# Reading an interface through substitutions: a minibinder against Mini-circle protein

The target is Mini-circle protein from Actinomycetota; the sequence used may be one domain of it.

Target sequence: MSETATVNEPATSDSTHEPALTGERADLLEALAKHRHFLRFTTRDLTDEQAGRRTTASRLCLGGLIKHVTAVERSWAQFILDGPSAMPDFATMTEADWARRDDEFRMLPHETLTGVLADYDRTARRTDELVATLPDLNTAQPLPKAPWFEPGARWSARRVLMHIIAETAQHAGHADIIRESLDGAKSMG

Starting binder: MTLYEIAVAYLRKQGFDEAADNLEEANSIIQGMQKFVAKHGSDLQGPAENSAAVLQDFLDSIEDAIENDATREEIRDIIRDFRDSLQHAMGV

Predicted complex (target, then binder):
Amino acid sequence: MSETATVNEPATSDSTHEPALTGERADLLEALAKHRHFLRFTTRDLTDEQAGRRTTASRLCLGGLIKHVTAVERSWAQFILDGPSAMPDFATMTEADWARRDDEFRMLPHETLTGVLADYDRTARRTDELVATLPDLNTAQPLPKAPWFEPGARWSARRVLMHIIAETAQHAGHADIIRESLDGAKSMG
Amino acid sequence: MTLYEIAVAYLRKQGFDEAADNLEEANSIIQGMQKFVAKHGSDLQGPAENSAAVLQDFLDSIEDAIENDATREEIRDIIRDFRDSLQHAMGV
């Protein structure tokens, strides 16, 4: 009986203002960082023009993928704090809203790859602060009303972070193929 | 009746009113995105095409469910697959 201690029992639990990141929170931060790195790595040594180039049958480009992953992470991280009001409402999209979403998938004339990556880094730091400081990863919010969510469903902060990791990893895979099609560079075989 | 109208009616008849509402809302959102793409020649063409394909696959699955007297559990699985595939196609 006494040997059923929780998997996440902290080894350094002196309960301080600066949390000791062990167990689940450390694992989440490591997974986030790893897959963000894989995504960023696909853009190494590229010009702004190359970041906006479509290199496959898909309309996706590397810069657009960074912008999209940034937007997904930002919205979902804010959802942890504020609930469904932080998420887009697709039922009420205006033409301007669709135009804004369209812009997410491309490099705009005034944008640079450096600037897009800097916004991603800022977003990543805000997410990491949330992972480090949120009182309880089990805290849950109702999902926004949308046809792709089961009515009444809720996601915990943990489930949201899993989603962000999965989105980043999947798009890093897309980015790797786009990069290979551009100039033959790849992160794996 | 279109396959879409048949699918909505079937879901309501089987007691899946929320899924029927979801199908109607999904159709409306997809049509809105398609209209934007048609007007503007947009990079949302991929998401619009993918979500329309997901919707068509769902309609085809409901048609099969009707033909084969699917169980309630089988219908729930079709609905869950639709929701998951649609979330993916929408990039959310």

Every structure and every verdict on binding below comes from computer modelling of the complex, not from a laboratory measurement.

## E25Y/F36M/L86F

E25Y/F36M/L86F in the binder: likely a much poorer binder than the baseline, here the starting design. In the baseline, E25 on helix 2 forms a salt bridge with the target's K145 and touches its P147. Y25 gives up that charge pairing; its side chain instead hydrogen-bonds to the backbone of the target's F90 and A91 and lies against A146 and P147. M36 keeps E95 and W98 but loses A99 and D102, while F86 still covers P147 and W148. The shrunken contact at 36 may contribute, since methionine lacks phenylalanine's flat ring, but the three substitutions cannot be separated. The baseline stands.

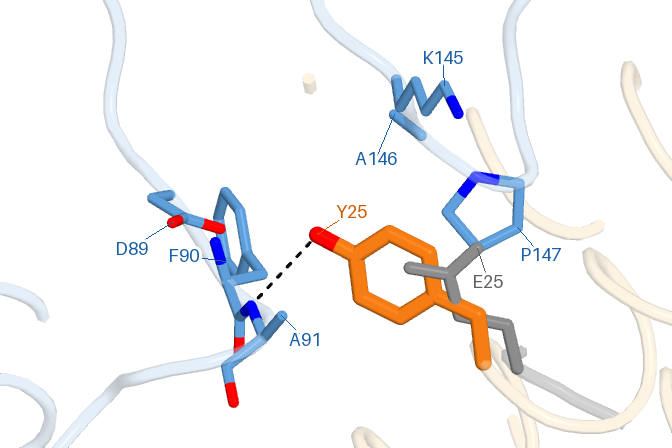
Close-up of E25Y beside the target's D89, F90, A91, K145, A146 and P147, with the old side chain gray, the new one orange and the target's residues blue. Dashes in these pictures mark polar contacts in a single prediction; the discussion ignores those that don't recur across predictions.

## E18Q/L86I

Binding to the target after E18Q/L86I is predicted to be reduced. At the start of helix 2, Q18 still rests on the target's P151, as E18 does, though without the negative charge. On helix 4, L86 spans P147 and W148, whereas I86 holds only W148. Nearby, the unchanged Q87 loses its contact with F149. These are modest losses, and they do not show which substitution matters more. The starting design remains the baseline.

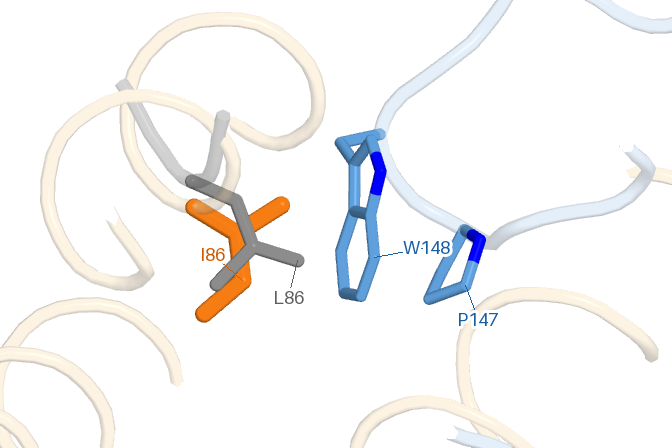
Close-up of L86I beside the target's P147 and W148.

## I29L/K39S/R83I

For I29L/K39S/R83I, the predicted binding call is heavily weakened relative to the baseline. I29 sits mid-helix 2 among the target's F90, A91, W98, P147 and W148; L29 keeps only F90, W98 and W148. K39, further along the helix, forms a salt bridge with E95, and S39 makes no lasting contact. On helix 4, R83 lies along W148 and E150, while I83 retains only W148. A likely factor is the loss of two positive charges facing the acidic E95 and E150, though the altered contacts at 29 may also count. None of the three is carried forward.

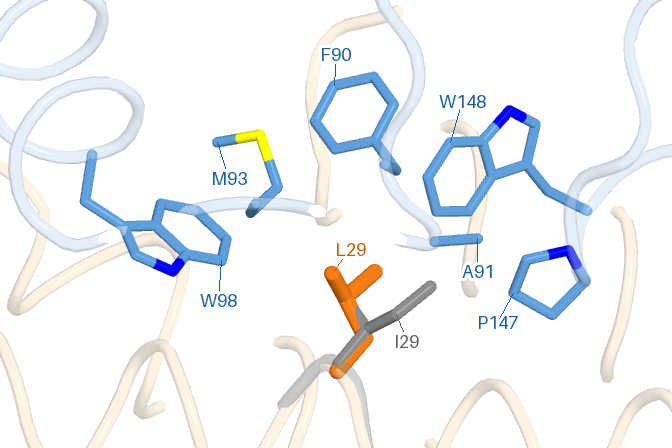
Close-up of I29L beside the target's F90, A91, M93, W98, P147 and W148.

## G46W/R83L/M90L

Where G46W/R83L/M90L is made, this binder's predicted affinity slips by a large margin. G46, on helix 3, has no lasting target contact, and the much larger W46 only grazes the target's R59. L83 gains P147 but loses E150. L90 matches M90 closely: both lie on F90 and W148, and both hydrogen-bond to R101 through the backbone. Elsewhere, I29 loses W98, L44 loses F105 and L86 loses P147. The bulk of tryptophan in place of glycine may disturb the fit, but its effect cannot be isolated from that of R83L. The baseline is unchanged.

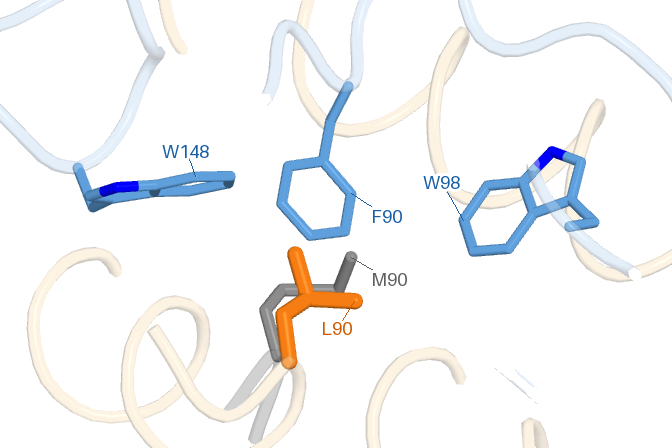
Close-up of M90L beside the target's F90, W98 and W148.

## F36Q/L44Q

With F36Q/L44Q applied, binding to the target is presumably reduced. F36 on helix 2 and L44 at the start of helix 3 both meet the target's W98. F36 also reaches E95, A99 and D102, but Q36 keeps only W98. L44 touches R101, D102 and F105 as well; Q44 retains W98 and D102 and adds a side-chain hydrogen bond to D102. The neighboring D43 loses its salt bridge with R54. The probable trouble is polarity: two amide side chains replace apolar ones beside W98, and the new hydrogen bond does not appear to compensate. The baseline carries on as before.

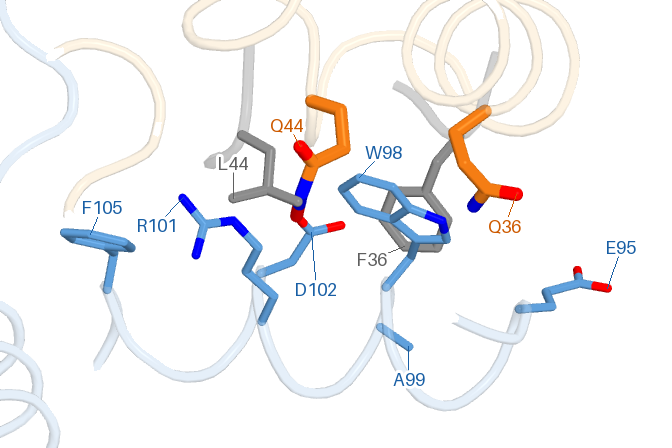
Close-up of L44Q and F36Q beside the target's E95, W98, A99, R101, D102 and F105.

## N22L/L86W/G91T

N22L/L86W/G91T in the binder: likely a much poorer binder than the baseline. Before the substitutions, N22 on helix 2 touches the target's P147, L86 on helix 4 covers P147 and W148, and the backbone of G91, in the C-terminal loop, hydrogen-bonds to R101. For this variant the model settles on no trustworthy placement of the binder, so there are no new contacts to compare. The result weighs against the combination without saying which member is responsible. The starting design stays in place.

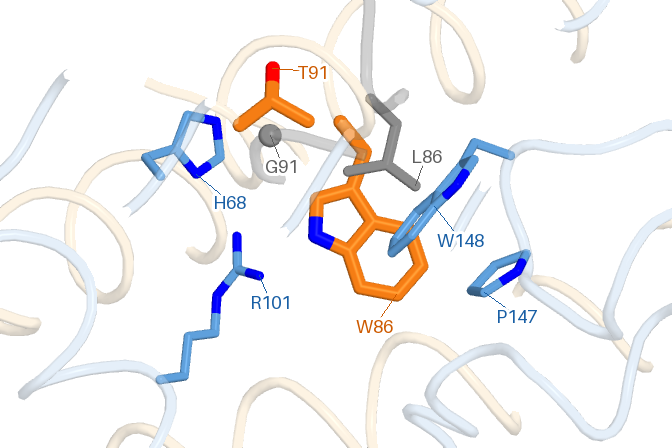
Close-up of L86W and G91T beside the target's H68, R101, P147 and W148.

## A26P/R83E/M90I

Binding to the target after A26P/R83E/M90I is tentatively reduced, according to the model. The whole binder shifts on the target. A26, on helix 2, touches P147, but P26 has no lasting contact. E83 meets P147 and W148 and loses E150, a residue of its own charge. I90 holds F90 and W148 and adds W98 and R101 through its side chain, but loses the backbone hydrogen bond to R101. E25 also loses both K145 and P147. Proline fits poorly inside a helix, which may underlie the shift; the reversed charge at 83 is another candidate. The baseline is kept.

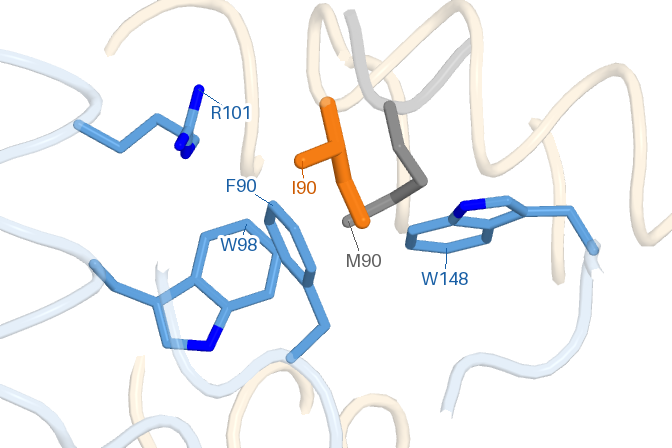
Close-up of M90I beside the target's F90, W98, R101 and W148.

## K13E/E25M/D43P

For K13E/E25M/D43P, the predicted binding call is unchanged relative to the baseline. Position 13, on helix 1, has no lasting target contact with either residue. M25 surrenders the salt bridge with K145 but lies against A91, K145, A146 and P147. D43 forms salt bridges with the target's R54 and R59, though it also sits near the like-charged D102; P43 instead touches F105 and R106. The new apolar contacts may offset the lost charge pairs. With no predicted gain, the substitutions are not carried forward.

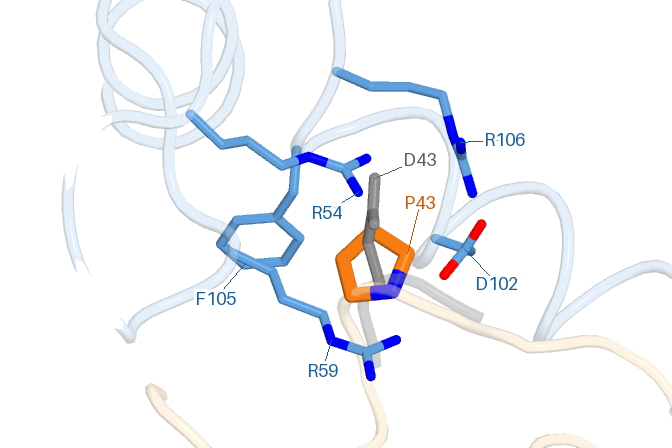
Close-up of D43P beside the target's R54, R59, D102, F105 and R106.

## E18F/I29M/G91L

Where E18F/I29M/G91L is made, this binder's predicted affinity is preserved. F18 keeps P151 and adds E150. M29 holds F90, W98, P147 and W148, losing only A91 from the set I29 touches. L91 retains the backbone hydrogen bond to R101, gains another to H68, and reaches F105 with its side chain. R83 picks up a salt bridge with E150, while L44 loses F105. Methionine is flexible and apolar like the residue it replaces, which may explain why position 29 keeps most of its contacts. The starting design is still the baseline.

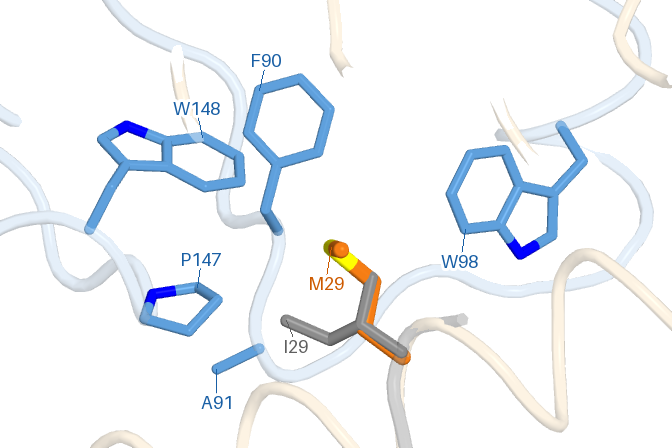
Close-up of I29M beside the target's F90, A91, W98, P147 and W148.

## A26G/Q45S/V92I

With A26G/Q45S/V92I applied, binding to the target is presumably enhanced. G26 only skims P147, less than A26 does. On helix 3, Q45 merely brushes R59, whereas S45 hydrogen-bonds to R54 and D102 through its side chain and to D102 through its backbone. In the C-terminal loop, V92 meets F90 and W148; I92 keeps both, adds W76 and R101, and hydrogen-bonds through its backbone to W76 as well as H163. Isoleucine's extra carbon may help it fill this largely aromatic area, but the three substitutions arrive together and none can claim the gain. All three are carried forward in the new baseline.

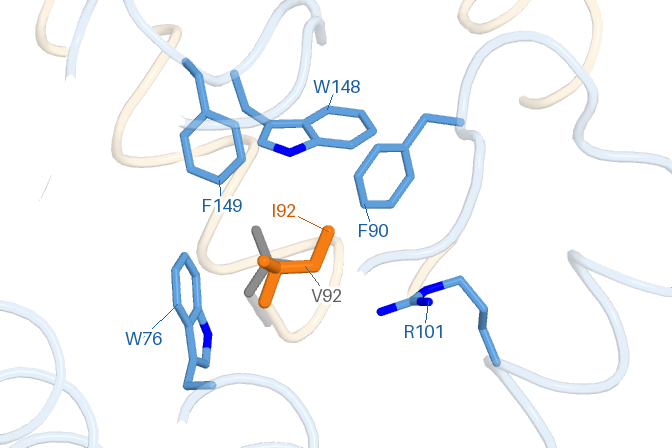
Close-up of V92I beside the target's W76, F90, R101, W148 and F149.

## G26R/G91W

G26R/G91W in the binder: likely a much poorer binder than the new baseline. R26 lies on P147 and hydrogen-bonds to its backbone, where G26 only skims it. W91 gains L60 and F105, along with a backbone hydrogen bond to R101; G91 comes only lightly near H68, V72 and R101. Both positions therefore gain contacts. Against that, N22 loses its hydrogen bond to the backbone of A146 and its contact with P151. Crowding from the long arginine one helical turn away may be the cause, though W91 could equally be at fault. The baseline keeps both glycines.

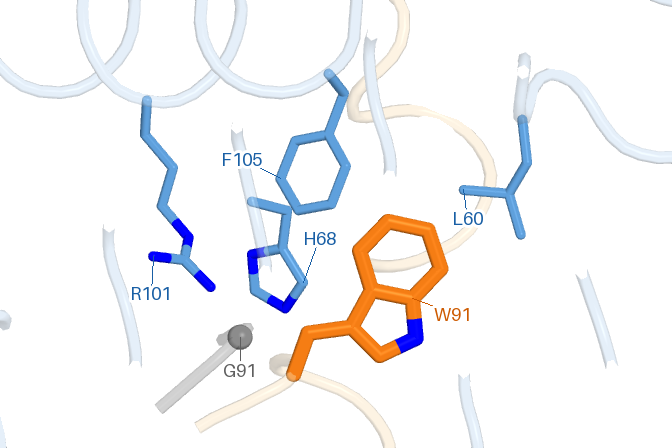
Close-up of G91W beside the target's L60, H68, R101 and F105.

## N22D/A48V/R83V

Binding to the target after N22D/A48V/R83V is predicted to be greatly reduced. In the baseline, N22's side chain hydrogen-bonds to the backbone of A146 and touches P151. D22 loses both and rests on P147. On helix 3, V48 keeps A48's contact with W98 and adds D102. V83 touches P147 and W148 but no longer E150. Position 22 trades a neutral amide for a negative charge, and position 83 loses a positive one; either change could plausibly hurt. The baseline is retained.

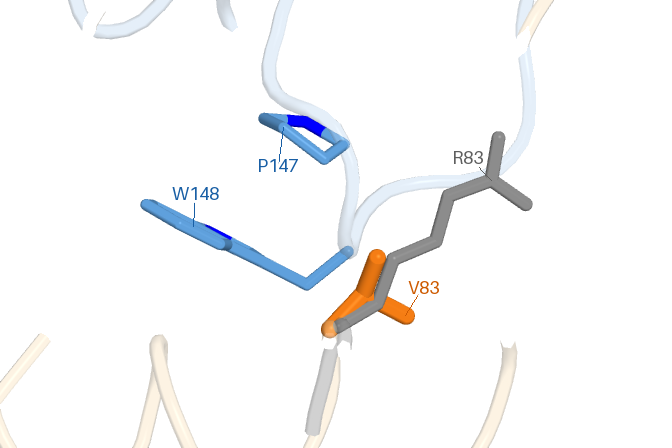
Close-up of R83V beside the target's P147 and W148, with the old binder laid onto the new pose.

## G32S/L44V/Q87E

For G32S/L44V/Q87E, the predicted binding call is weakened relative to the baseline. On helix 2, G32 only skims W98, while S32 hydrogen-bonds to it. V44 keeps the backbone hydrogen bond to R59 but loses L44's contact with D102. On helix 4, Q87 touches W148 and F149, and E87 holds W148 alone. A negative charge probably suits this aromatic surface less well than a neutral amide, but the shorter side chain at 44 may share the blame. The baseline does not change.

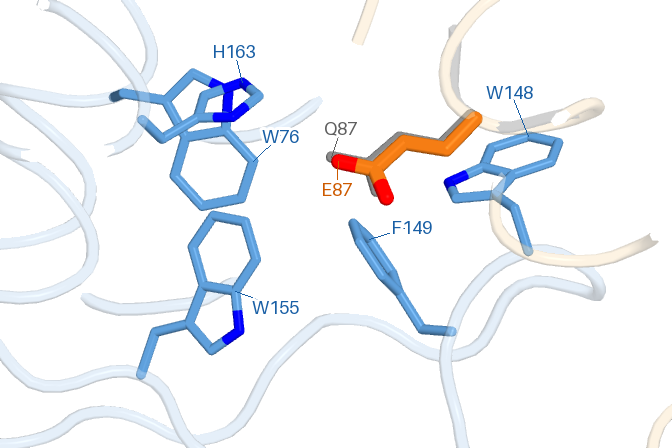
Close-up of Q87E beside the target's W76, W148, F149, W155 and H163.

## F36M/S45T/R83Y

Where F36M/S45T/R83Y is made, this binder's predicted affinity slips. M36 keeps E95 and W98 but loses A99. T45 preserves the side-chain hydrogen bond to R54 and the backbone one to D102, gains R59 and F105, and loses the side-chain hydrogen bond to D102. Y83 spreads over P147, W148, F149, E150 and P151, a wider reach than R83 has. Broader contact evidently does not guarantee a better prediction. One possible reason is that tyrosine lacks arginine's positive charge beside E150. The baseline remains as it was.

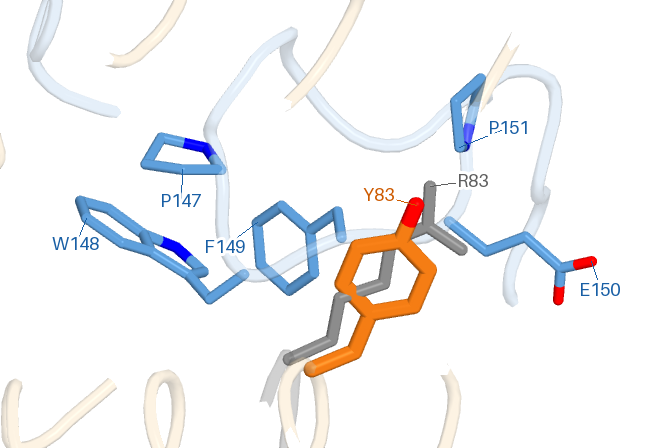
Close-up of R83Y beside the target's P147, W148, F149, E150 and P151.

## G32D/L86V/H88T

With G32D/L86V/H88T applied, binding to the target is presumably maintained. D32 comes only lightly near M93 and W98. V86 keeps W148 but loses P147, as expected for a shorter side chain. On helix 4, H88 grazes E167 and Q170, and T88 has no lasting contact. Elsewhere I30 gains P147 and R83 gains F149, while S45 loses its side-chain hydrogen bond to D102. Such small gains and losses may simply balance. The substitutions are not carried forward.

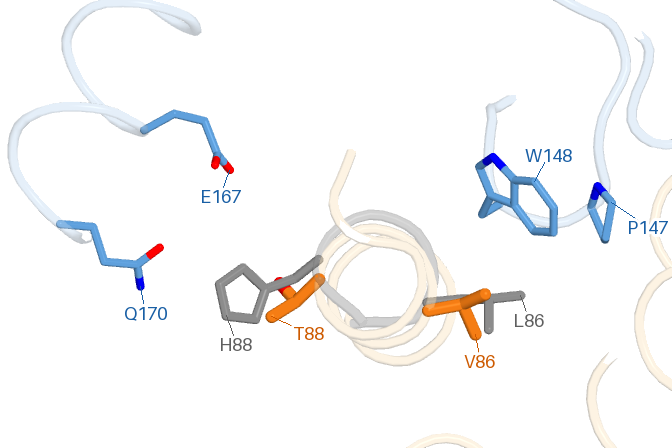
Close-up of L86V and H88T beside the target's P147, W148, E167 and Q170.

## H88M/G91R

H88M/G91R in the binder: likely on par with the baseline. M88 loses the faint touches that H88 makes with E167 and Q170. R91 hydrogen-bonds through its backbone to R101 and lays its side chain on F105. On helix 2, N22 gains P147 but loses P151 and its hydrogen bond to the backbone of A146. The added contact with F105 may offset those losses. The baseline holds.

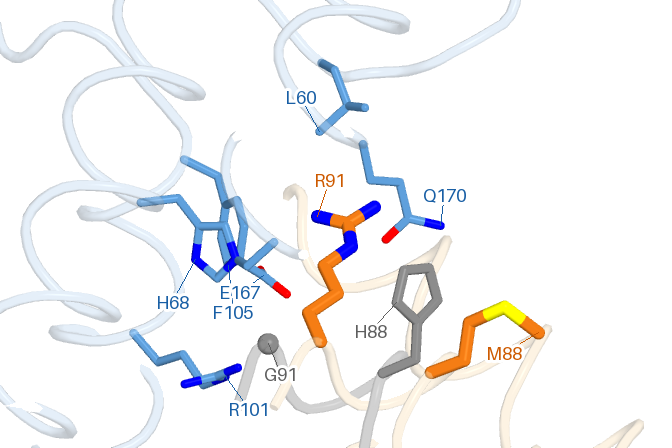
Close-up of G91R and H88M beside the target's L60, H68, R101, F105, E167 and Q170.

## N22Q/G32S

Binding to the target after N22Q/G32S is tentatively improved, according to the model. Q22 keeps N22's hydrogen bond to the backbone of A146 and its contact with P151, and adds a hydrogen bond to the backbone of F149 and contact with P147. S32 hydrogen-bonds to W98 and rests against it. I29 regains W98 and P147, though S45 loses its hydrogen bonds to D102. Glutamine has the same amide as asparagine on a longer chain, which may account for its wider reach. S32 also appears in the weaker G32S/L44V/Q87E variant, so its own effect is unsettled. Both substitutions join A26G, Q45S and V92I in the new baseline.

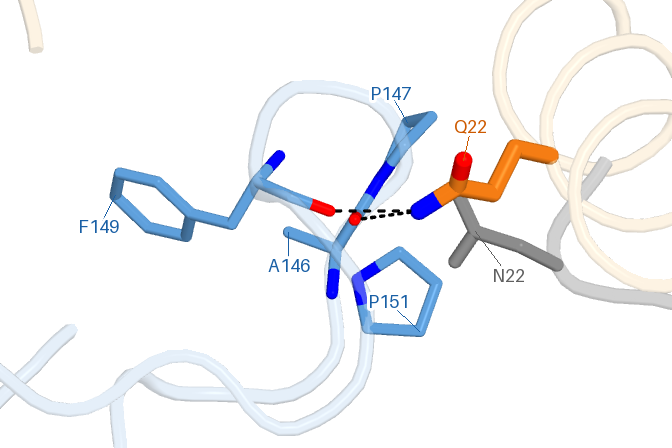
Close-up of N22Q beside the target's A146, P147, F149 and P151.

## E18K/F36W

For E18K/F36W, the predicted binding call is weakened relative to the baseline. K18 only grazes P151, where E18 makes fuller contact. W36 keeps E95, W98 and A99 and exchanges its contact with D102 for a hydrogen bond. The losses fall nearby: E25 loses P147, and I29 loses both W98 and W148. The larger ring at 36 may push its neighbors out of place, but the reversed charge at 18 cannot be ruled out. The baseline is kept.

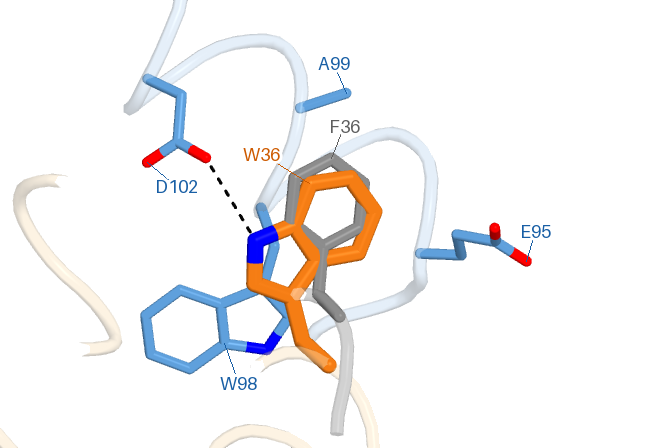
Close-up of F36W beside the target's E95, W98, A99 and D102.

## The resulting design

The best design overall is the starting binder with N22Q, A26G, G32S, Q45S and V92I. It is predicted to bind far better than the starting design.

Final binder: MTLYEIAVAYLRKQGFDEAADQLEEGNSIIQSMQKFVAKHGSDLSGPAENSAAVLQDFLDSIEDAIENDATREEIRDIIRDFRDSLQHAMGI

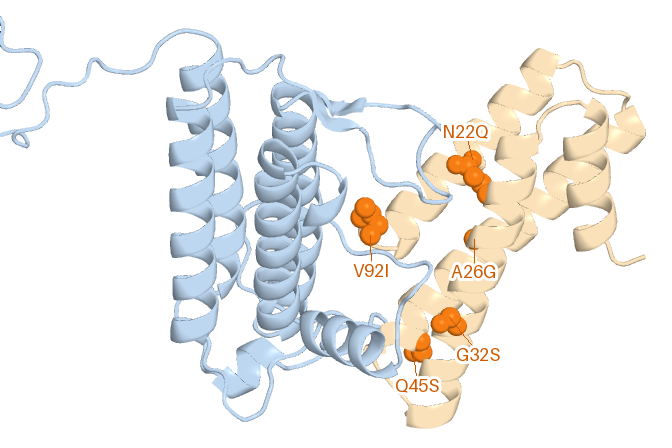
The whole final complex, with the target pale blue, the binder pale orange and the side chains that differ from the start shown as orange spheres.

## What this target wants from a binder

The predictions favor an apolar core around the target's F90, W98, P147 and W148. I29, M33, F36, L44, L86 and M90 carry it. Phenylalanine at 36 is the clearest preference: variants with methionine, glutamine or tryptophan there all fare worse, though always alongside other substitutions. Leucine at 44 is likewise favored over glutamine or valine. Positions 29 and 86 have some latitude, since M29 and V86 each occur in a variant that holds level.

Around this core, the predictions favor selective polarity. Position 22 suits a neutral amide long enough to reach the backbone of A146 and F149; leucine and aspartate both appear in much weaker variants. Arginine at 83, near E150, is worth keeping, as all five replacements accompany losses. K39 opposite E95 looks useful on the evidence of a single combined variant. Charge pairing is not always essential, however: E25M and D43P together leave the prediction unchanged.

Small residues suit position 26, where proline and arginine both accompany losses. In the C-terminal loop, isoleucine at 92 belongs to an improved variant, and position 91 tolerates leucine or arginine but not, apparently, tryptophan. Position 88 seems free to vary. What to avoid, then, is polarity in the core, negative charge at 22, 83 or 87, and bulk added merely to gain contacts. Because every variant combines substitutions, these are leanings to test one at a time, not settled rules.